# Designing an antibody Fv against a Photorhabdus adhesin

Target, an adhesin from Photorhabdus: MDISIESSALTLETDGQLLDNQQGRILSEGATTVTSGQLDNTAGRLQSGGDMTVDTRGHWLANPRNTNPKGGQLLSGGHLTLRTGDINNTGGMIAADGKTTLTSTALNNTQGLDRLNGDTGAWAA

Starting Fv, numbered sequentially along each chain: VH: EVKLLESGGGLVKPGGSLKLSCTASGITLTDYRMSWVRQIPEKRLEWVASIYNVSSIRYPDSVAGRFTISRDNVRNILYLQMSSLRSEDTALYYCARGLRFSYWGQGTLVTVSS VL: DIVMTQAAFSNPVTLGTSASISCRSTKSLEDLGLEDSLYWYLQKPGQSPQLLIYQLSNRASGVPNRFSSSGSGTDFTLRISRVEAEDVGVYYCAQKGLRSTTFGGGTKLEIK

Modelled complex:
């Protein structure tokens, strides 16, 4: 899925259904609010220029690399709030320019990157 | 019809201070990341400050501690307070809106010279 | 730190032909997970910069499809098919992270 907008805000609601952004790009210059069921951002890019809120209504969030050249990227230009079930961030990147608040049932952050531009880090498996 | 306009540039001695302003017509700045980018005439561009909110303010090392970016969301104005100015700060200063720098002003010239 | 390098001039081109402008990073953007943080700007004579390409390959609003961008690792290219007179100017690449932006030195496109 490729969505790119120049508006001040992006709101995505899937009415409890899977949001599938595998290898996709969802990009916004302003704030982004996602309300979904499962969220699959494997090797995808979900990025906001402002605050980002993601609520998967207790369902899983996948942001891994798997066999792809790079992992999922879930990037907030402001604060990042995730309310999810289990999070798979194996080889992925979840980062914010502001505060990150995670409310989740479990987090797998093996080989995850939580730094942005100018900072480099690899997470050990 | 969408315009960003910088002001407050001028001639200042080394060690001096200036405060730049960026105003907007036809667009709001409030919900967007705003940035200052400078250009030495006919030379490179250099990013010098960005702000989204009080928890998201960034500077490169070249100006950190000397420049302060701020915004007045009620008046829809972006500011750059520059202090301890040096000759290498001489440049045309642009404001730019958004993560992508989708809108740029025309720039305001700052000259730091004895 | 990541440095973006461009040649100061392109080879002059004939109107209607294609041009390529190169940008190179000192570190692999792919290895850092930053490949999609590459941007291109055009500064026409006497004007402010304008956005051409964001996040590696997306054209900004109003940019003709004769502009395209690609690349990976350390090497990135802006291609302009069917060069027109209004394409004259300086082309800057930039690496834009969430917290900072680094510009290349700019490449001046010249028409024969």
């Amino acid at each position: 899925m490729d969505i790119s907008i120049e508006s001040s805000a992006l709101t995505l609601e899937t009415d409890g259904q899977l949001l599938d952004n595998q290898q996709g790009r969802i990009l916004s210059e302003g704030a982004t609010t996602v309300t979904s069921g499962q969220l699959d951002n494997t090797a995808g890019r979900l990025q906001s220029g402002g605050d980002m809120t993601v609520d998967t209504r207790g369902h899983w969030l996948a942001n891994p690399r798997n066999t792809n050249p790079k992992g999922g990227q879930l990037l907030s230009g402001g604060h990042l709030t995730l309310r999810t079930g289990d999070i798979n961030n194996t080889g992925g990147m979840i980062a914010a320019d502001g505060k990150t608040t995670l409310t989740s049932t479990a987090l797998n952050n093996t080989q995850g990157l939580d730094r942005l531009n100018g900072d480099t880090g690899a997470w050990a498996a | 019809e969408v315009k960003l306009l910088e002001s407050g540039g001028g001639l200042v001695k080394p060690g001096g201070s200036l405060k730049l302003s960026c105003t907007a017509s036809g667009i709001t700045l409030t919900d967007y990341r705003m940035s200052w980018v400078r250009q030495i005439p006919e030379k490179r561009l250099e990013w010098v400050a960005s702000i989204y909110n009080v928890s998201s303010i960034r500077y490169p090392d070249s100006v950190a501690g000397r420049f302060t970016i701020s915004r007045d969301n009620v008046r829809n104005i972006l500011y750059l307070q520059m202090s301890s100015l040096r000759s290498e700060d001489t440049a045309l200063y642009y404001c730019a809106r958004g993560l992508r720098f989708s809108y740029w002003g025309q720039g305001t010239l700052v000259t730091v010279s004895s | 730190d990541i440095v973006m390098t461009q040649a100061a001039f392109s080879n002059p081109v004939t109107l209607g032909t294609s041009a390529s402008i190169s940008c190179r990073s000192t570190k692999s953007l792919e290895d850092l997970g930053l490949e999609d943080s590459l941007y291109w700007y055009l500064q026409k004579p006497g004007q402010s910069p304008q956005l051409l390409i964001y996040q590696l390959s997306n054209r900004a609003s109003g940019v003709p499809n004769r502009f395209s961008s690609s690349g990976s690792g350390t090497d990135f290219t802006l291609r302009i098919s069917r060069v027109e007179a209004e394409d004259v100017g300086v082309y800057y690449c930039a690496q834009k992270g969430l917290r900072s932006t680094t510009f290349g030195g700019g490449t001046k496109l010249e028409i024969k």

All structures and binding changes here are computed predictions, not measurements.

## Heavy-chain Asp31Gly + Leu99Ile

Do these swaps increase binding, decrease it or leave it unchanged?

Prediction: increased, so this becomes the reference, the design that later trials build on. Position 31 in CDR-H1 only grazes the target either way. In CDR-H3, Ile99 keeps leucine's backbone hydrogen bond to target Glu29 and contact with Gly49, but loses Gln47. These contacts do not explain the gain.

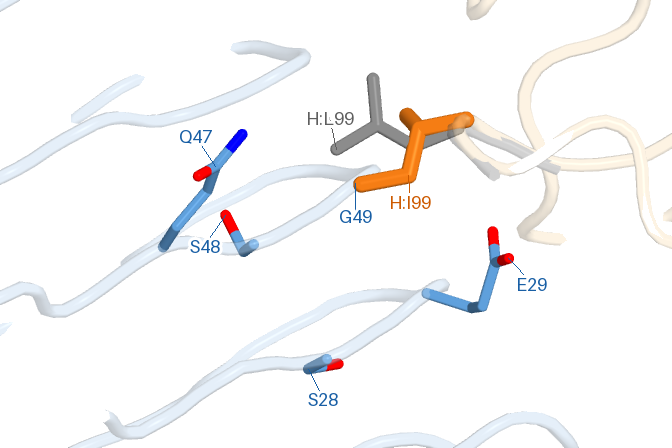
Heavy-chain Leu99Ile near target Glu29, Gln47 and Gly49, with the old side chain gray, the new one orange and target residues blue. Throughout, dashed lines are the polar contacts of just the one model drawn; the discussion ignores those that don't recur across predictions.

## Light-chain Leu98Gln

Is this swap affinity-enhancing, affinity-reducing or affinity-neutral?

Prediction: strongly affinity-reducing. Leu98 in CDR-L3 rests against target Ala95, Ala96 and Asp97; with glutamine, no reliable complex emerges. A polar amide probably suits the alanine surface poorly.

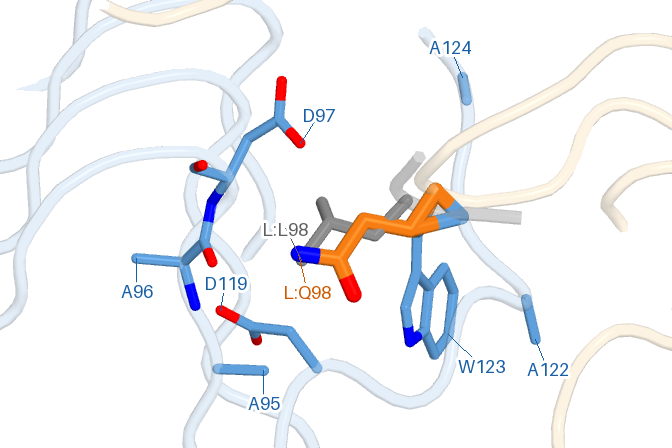
Light-chain Leu98Gln near target Ala95, Ala96 and Asp97.

## Heavy-chain Tyr32Thr + Ser56Asn

For binding, is this variant an upgrade or a downgrade?

Prediction: a large downgrade, with no dependable binding geometry. Tyr32 in CDR-H1 hydrogen-bonds to the target's Glu6 backbone and covers Ser7 and Glu29, a span threonine probably cannot match. Ser56 in CDR-H2 touches target Asp97, and either swap could be responsible.

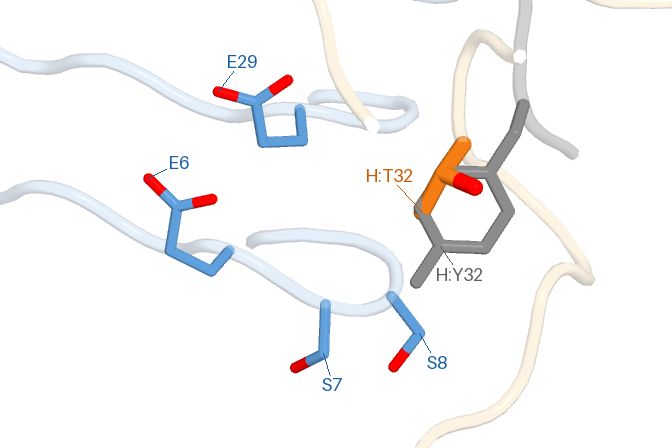
Heavy-chain Tyr32Thr near target Glu6, Ser7, Ser8 and Glu29.

## Heavy-chain Ser56Arg

Does binding rise, fall or hold with this swap?

Prediction: it falls sharply, and the Fv cannot be placed with confidence. Arginine might seem a natural partner for target Asp97, which serine touches. However, heavy-chain Arg33 and Arg58 already flank that acid in the starting design, so more bulk and positive charge may crowd it.

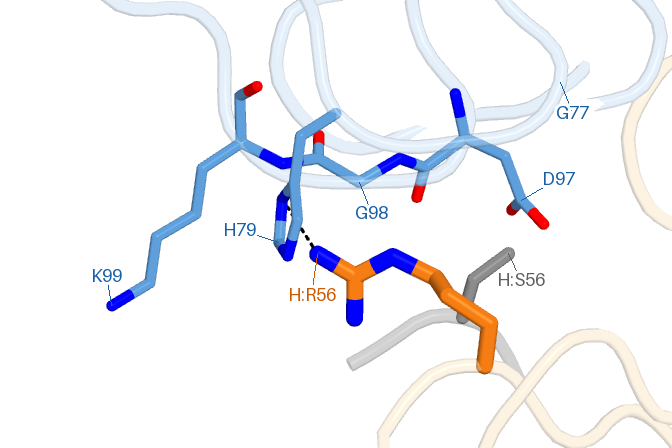
Heavy-chain Ser56Arg near target Gly77, His79 and Asp97.

## Heavy-chain Tyr32His + Arg33Trp

Does this pair enhance affinity, reduce it or neither?

Prediction: it reduces affinity. His32 touches target Ser8 instead of Glu6, Ser7 and Glu29. Trp33 trades arginine's salt bridge to target Asp97 and hydrogen bond to the Gly77 backbone for Gly49 contacts. The Fv shifts, and heavy-chain Tyr52 releases target Asp51 and Gly78. The new contacts apparently cannot replace those anchors.

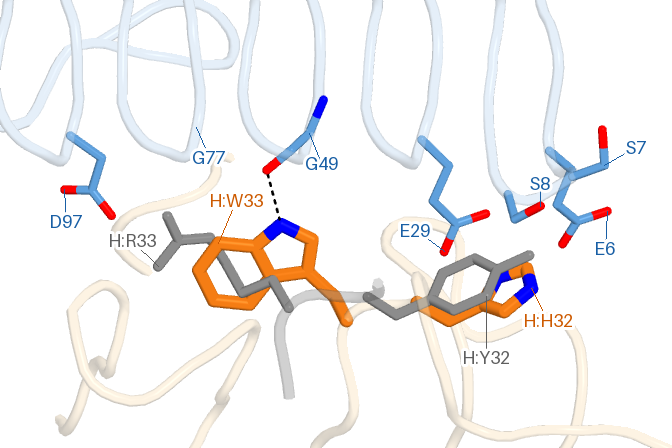
Heavy-chain Tyr32His + Arg33Trp near target Ser8, Gly49, Gly77 and Asp97.

## Heavy-chain Arg100Lys + light-chain Asp36Glu

Is this variant a step up or down for binding?

Prediction: a large step up, and the new reference. In CDR-H3, Lys100 forms a salt bridge with target Glu6 where arginine used Glu29, and adds contact with Leu27. In CDR-L1, Glu36 keeps the bridges to target Arg25 and Lys70 but loses the one to Arg45. Heavy-chain Ile99 and light-chain Tyr54 also reach target Leu27. With charges conserved, better fit may explain the gain, though neither swap is isolated.

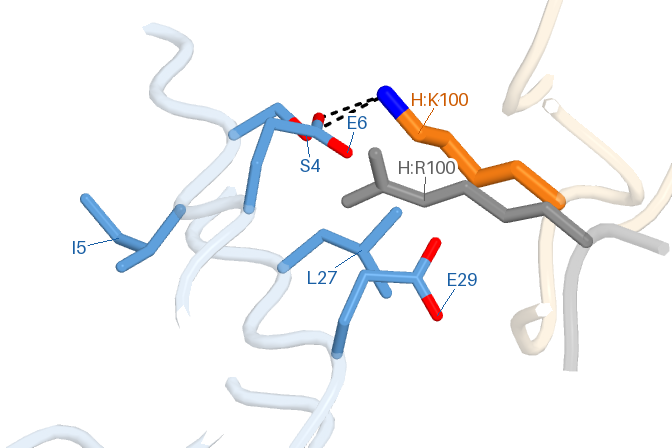
Heavy-chain Arg100Lys near target Ser4, Glu6, Leu27 and Glu29.

## Heavy-chain Tyr32Phe + Tyr52Ser

Is binding increased, decreased or unchanged?

Prediction: decreased. Lacking a hydroxyl, Phe32 loses the hydrogen bonds to the target's Glu6 and Ser8 backbone, though it still covers Ser7, Ser8 and Glu29. In CDR-H2, little Ser52 gives up tyrosine's contact with target Gly50 and hydrogen bond to the Asp51 backbone. Either loss could matter.

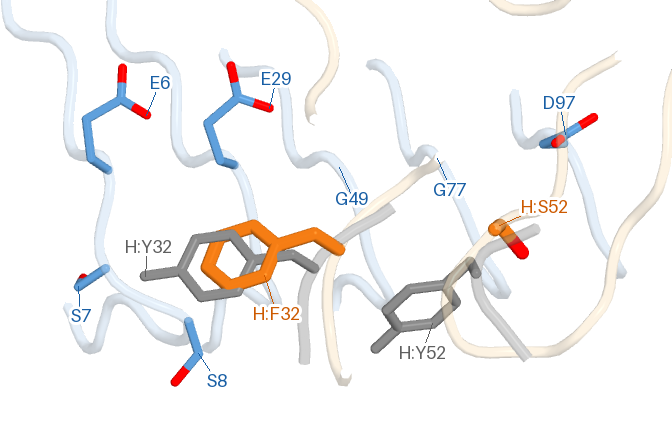
Heavy-chain Tyr32Phe + Tyr52Ser near target Glu6, Ser8, Glu29 and Gly77.

## Heavy-chain Tyr32Phe + Arg33Lys

Is this combination affinity-enhancing, affinity-reducing or affinity-neutral?

Prediction: about neutral, so the reference stays. Phe32 again loses the hydrogen bonds but keeps the ring contacts, while Lys33 reproduces arginine's links to target Gly77 and Asp97. The ring seems to matter more than its hydroxyl, which points toward Tyr52Ser as the previous trial's problem.

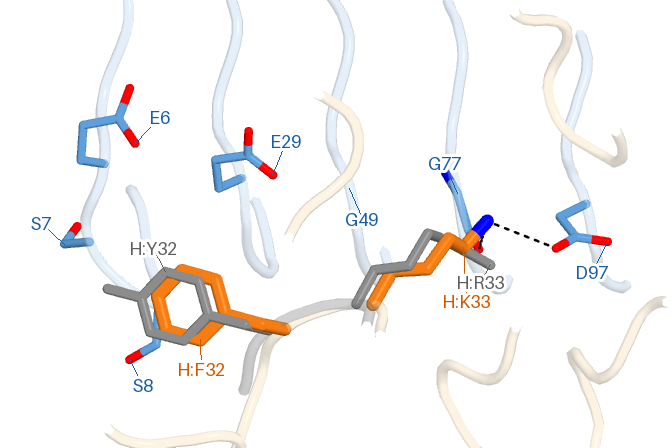
Heavy-chain Tyr32Phe + Arg33Lys near target Glu6, Ser8, Gly77 and Asp97.

## Light-chain Asn58Leu

For binding, is this swap an upgrade or a downgrade?

Prediction: an upgrade, and it joins the reference. Asparagine in CDR-L2 only brushes target Asp2 and Arg25, whereas leucine settles against both. Charged residues have carbon stems too, and leucine probably makes use of that nonpolar surface.

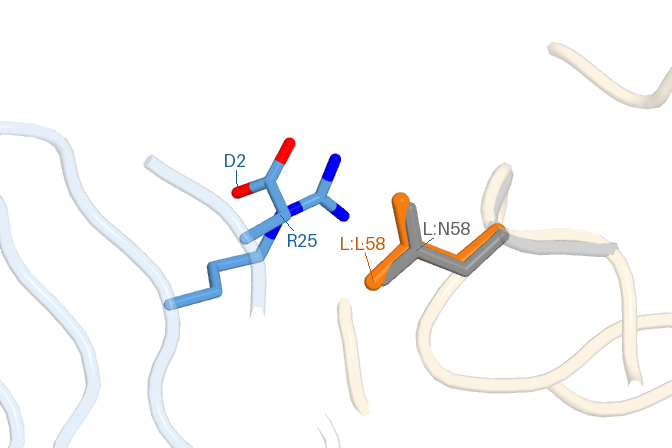
Light-chain Asn58Leu near target Asp2 and Arg25.

## Heavy-chain Ile99Val + light-chain Leu98Ile

Do these swaps raise binding, lower it or leave it alone?

Prediction: they lower it greatly. Ile98 keeps leucine's contacts with target Leu75, Ala95 and Ala96, but the shorter Val99 loses target Leu27 and Gln47. Heavy-chain Lys100 also leaves Leu27. Thinner coverage there is a plausible cause, though the light-chain swap may contribute.

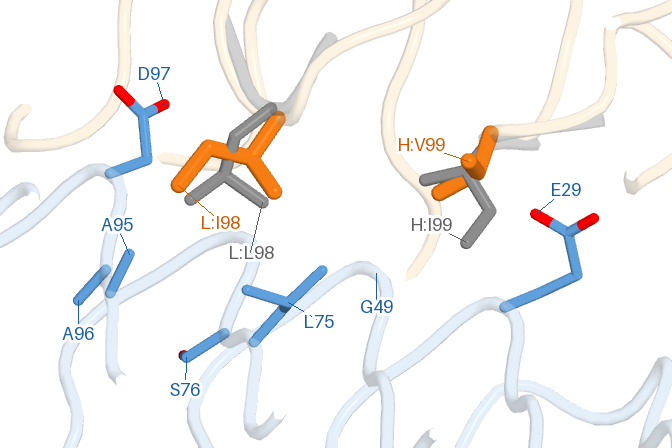
Light-chain Leu98Ile and heavy-chain Ile99Val near target Glu29, Gly49, Leu75 and Ala96.

## Heavy-chain Tyr32Asp + light-chain Ser37Lys

Is affinity enhanced, reduced or unaffected?

Prediction: greatly reduced, with no trustworthy placement of the Fv. Asp32 replaces the ring with a negative charge near target Glu6 and Glu29. Lys37 puts a positive charge in CDR-L1, where serine skims target Arg45. Repulsion is plausible at either site.

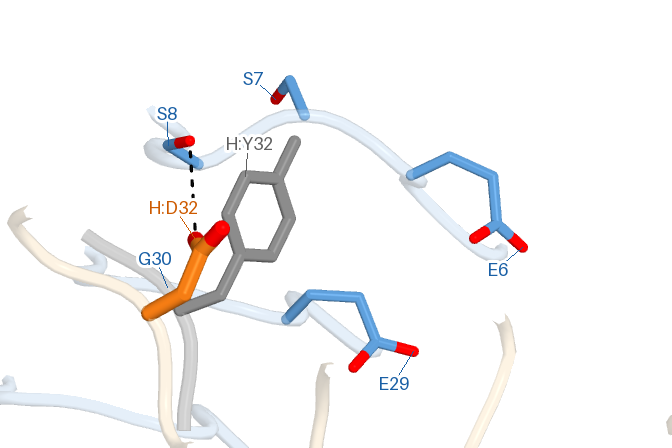
Heavy-chain Tyr32Asp near target Glu6, Ser7, Ser8 and Glu29.

## Heavy-chain Ile99Ser + light-chain Ser57Glu

Is this pair a binding upgrade or downgrade?

Prediction: a large downgrade. Ser99 adds a hydrogen bond to target Glu29 but abandons Leu27, Gln47 and Gly49. In CDR-L2, Glu57 turns a hydrogen bond with target Arg25 into a salt bridge. Heavy-chain Lys100 again leaves target Leu27, suggesting that polar gains cannot replace the lost packing.

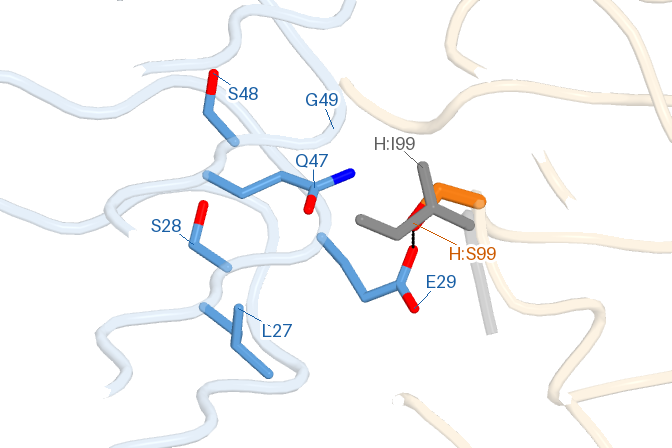
Heavy-chain Ile99Ser near target Leu27, Glu29, Gln47 and Gly49.

## Light-chain Gln95Met + Arg99Lys

Does binding go up, go down or stay level?

Prediction: it stays about level, and the reference is kept. Position 95 in CDR-L3 has no lasting target contact either way. Lys99 loses arginine's salt bridge and backbone hydrogen bond to target Asp97, merely grazing Leu116 and Asn117. Heavy-chain Ser56 gains hydrogen bonds to target Gly77 and Asp97, which may compensate.

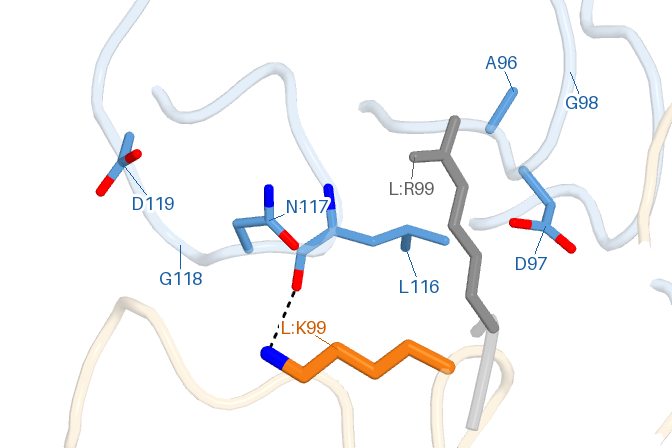
Light-chain Arg99Lys near target Asp97, Leu116 and Asn117.

## Heavy-chain Gly31Leu + light-chain Gly33Ala

Are these swaps affinity-enhancing, affinity-reducing or affinity-neutral?

Prediction: strongly affinity-reducing. Leu31 gains firmer contact with target Ser8, and Ala33 in CDR-L1 keeps its backbone hydrogen bond to target Gln73. Meanwhile, heavy-chain Tyr32 stops pressing against target Glu6, and light-chain Gln55 leaves target Leu27. The contacts explain little of so large a drop; either loop may need glycine's flexibility or small size.

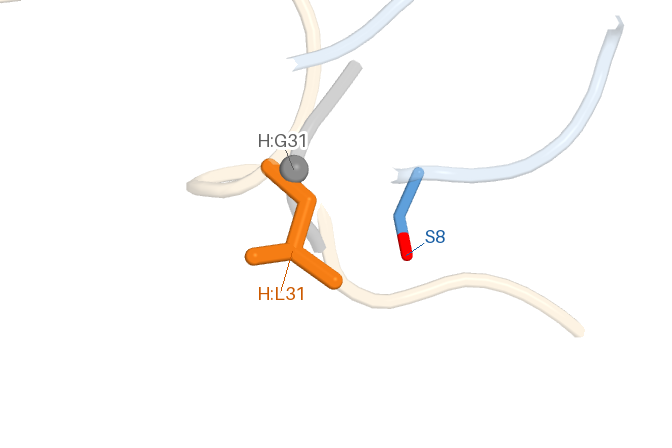
Heavy-chain Gly31Leu near target Ser8.

## Heavy-chain Arg33Lys + Ser55Gly

Does this variant move binding forward or backward?

Prediction: backward. Lys33 again preserves the links to target Gly77 and Asp97. Position 55 in CDR-H2 exchanges a faint touch on target His79 for equally faint ones on Asp97 and Gly98. Since Lys33 was tolerated alongside Phe32, a loop loosened by glycine is the likelier, but unproven, cause.

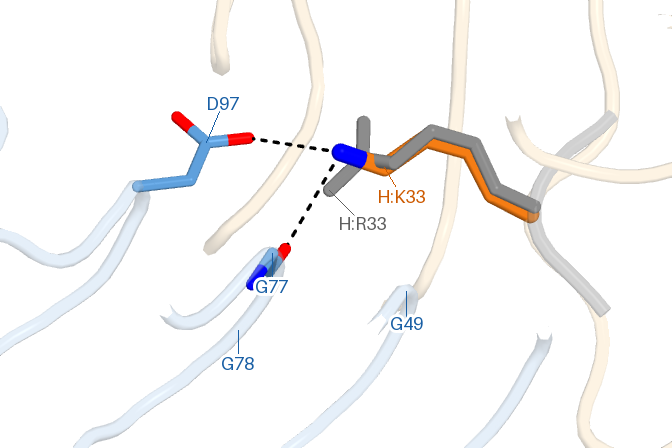
Heavy-chain Arg33Lys near target Gly77 and Asp97.

## Light-chain Leu34Gly + Tyr54Phe

Is binding increased, decreased or unchanged here?

Prediction: essentially unchanged, so the reference stands. Gly34 in CDR-L1 loses leucine's contact with target Ala125, while framework Phe54 keeps target Ser4 and adds Leu27. The effects may cancel, or both may be small.

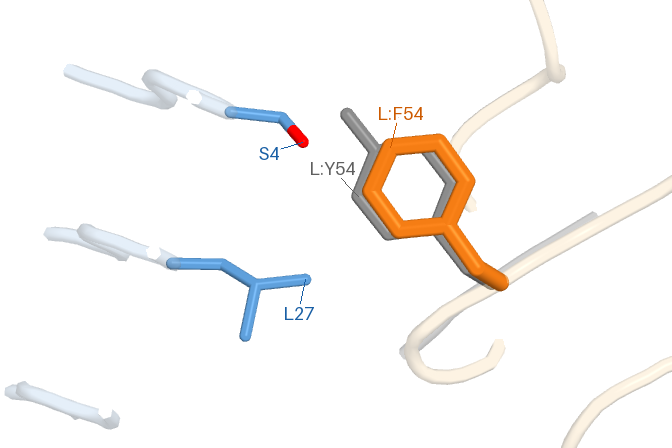
Light-chain Tyr54Phe near target Ser4 and Leu27.

## What does this target want from a binder?

The best design carries heavy-chain Asp31Gly + Leu99Ile + Arg100Lys and light-chain Asp36Glu + Asn58Leu. It is predicted to bind far better than the start, with a confidently modelled interface.

Final sequence: VH: EVKLLESGGGLVKPGGSLKLSCTASGITLTGYRMSWVRQIPEKRLEWVASIYNVSSIRYPDSVAGRFTISRDNVRNILYLQMSSLRSEDTALYYCARGIKFSYWGQGTLVTVSS VL: DIVMTQAAFSNPVTLGTSASISCRSTKSLEDLGLEESLYWYLQKPGQSPQLLIYQLSLRASGVPNRFSSSGSGTDFTLRISRVEAEDVGVYYCAQKGLRSTTFGGGTKLEIK

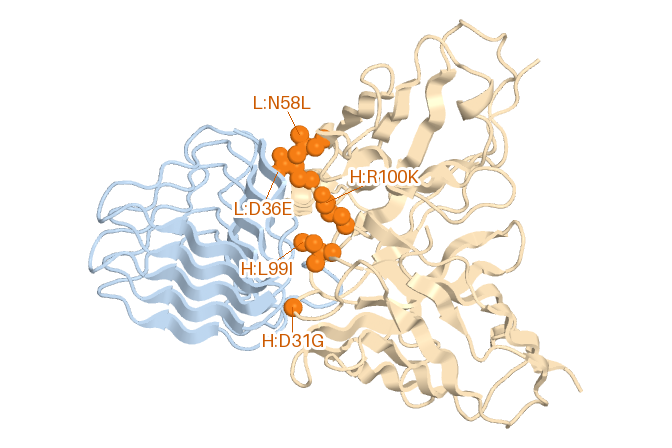
The whole final complex, with the target pale blue, the binder pale orange and side chains that differ from the start as orange spheres.

On the heavy chain, the predictions favor aromatic rings at 32, over target Glu6 to Ser8 and Glu29, and at 52, against target Gly50 and Asp51. They favor isoleucine at 99 and lysine at 100 around target Leu27, with the lysine pairing with Glu6. Positive side chains at 33 and 58 hold target Asp97, although 58 was never varied.

On the light chain, they favor glutamate at 36, facing target Arg25 and Lys70. Leucine suits both 58, against target Asp2 and Arg25, and 98, against target Leu75, Ala95 and Ala96.

They disfavor glutamine at light-chain 98 and arginine at heavy-chain 56. Paired swaps also caution, less conclusively, against shrinking heavy-chain 32, 52 or 99, removing the charge at heavy-chain 33, placing glycine at heavy-chain 55, or enlarging the glycines at heavy-chain 31 and light-chain 33.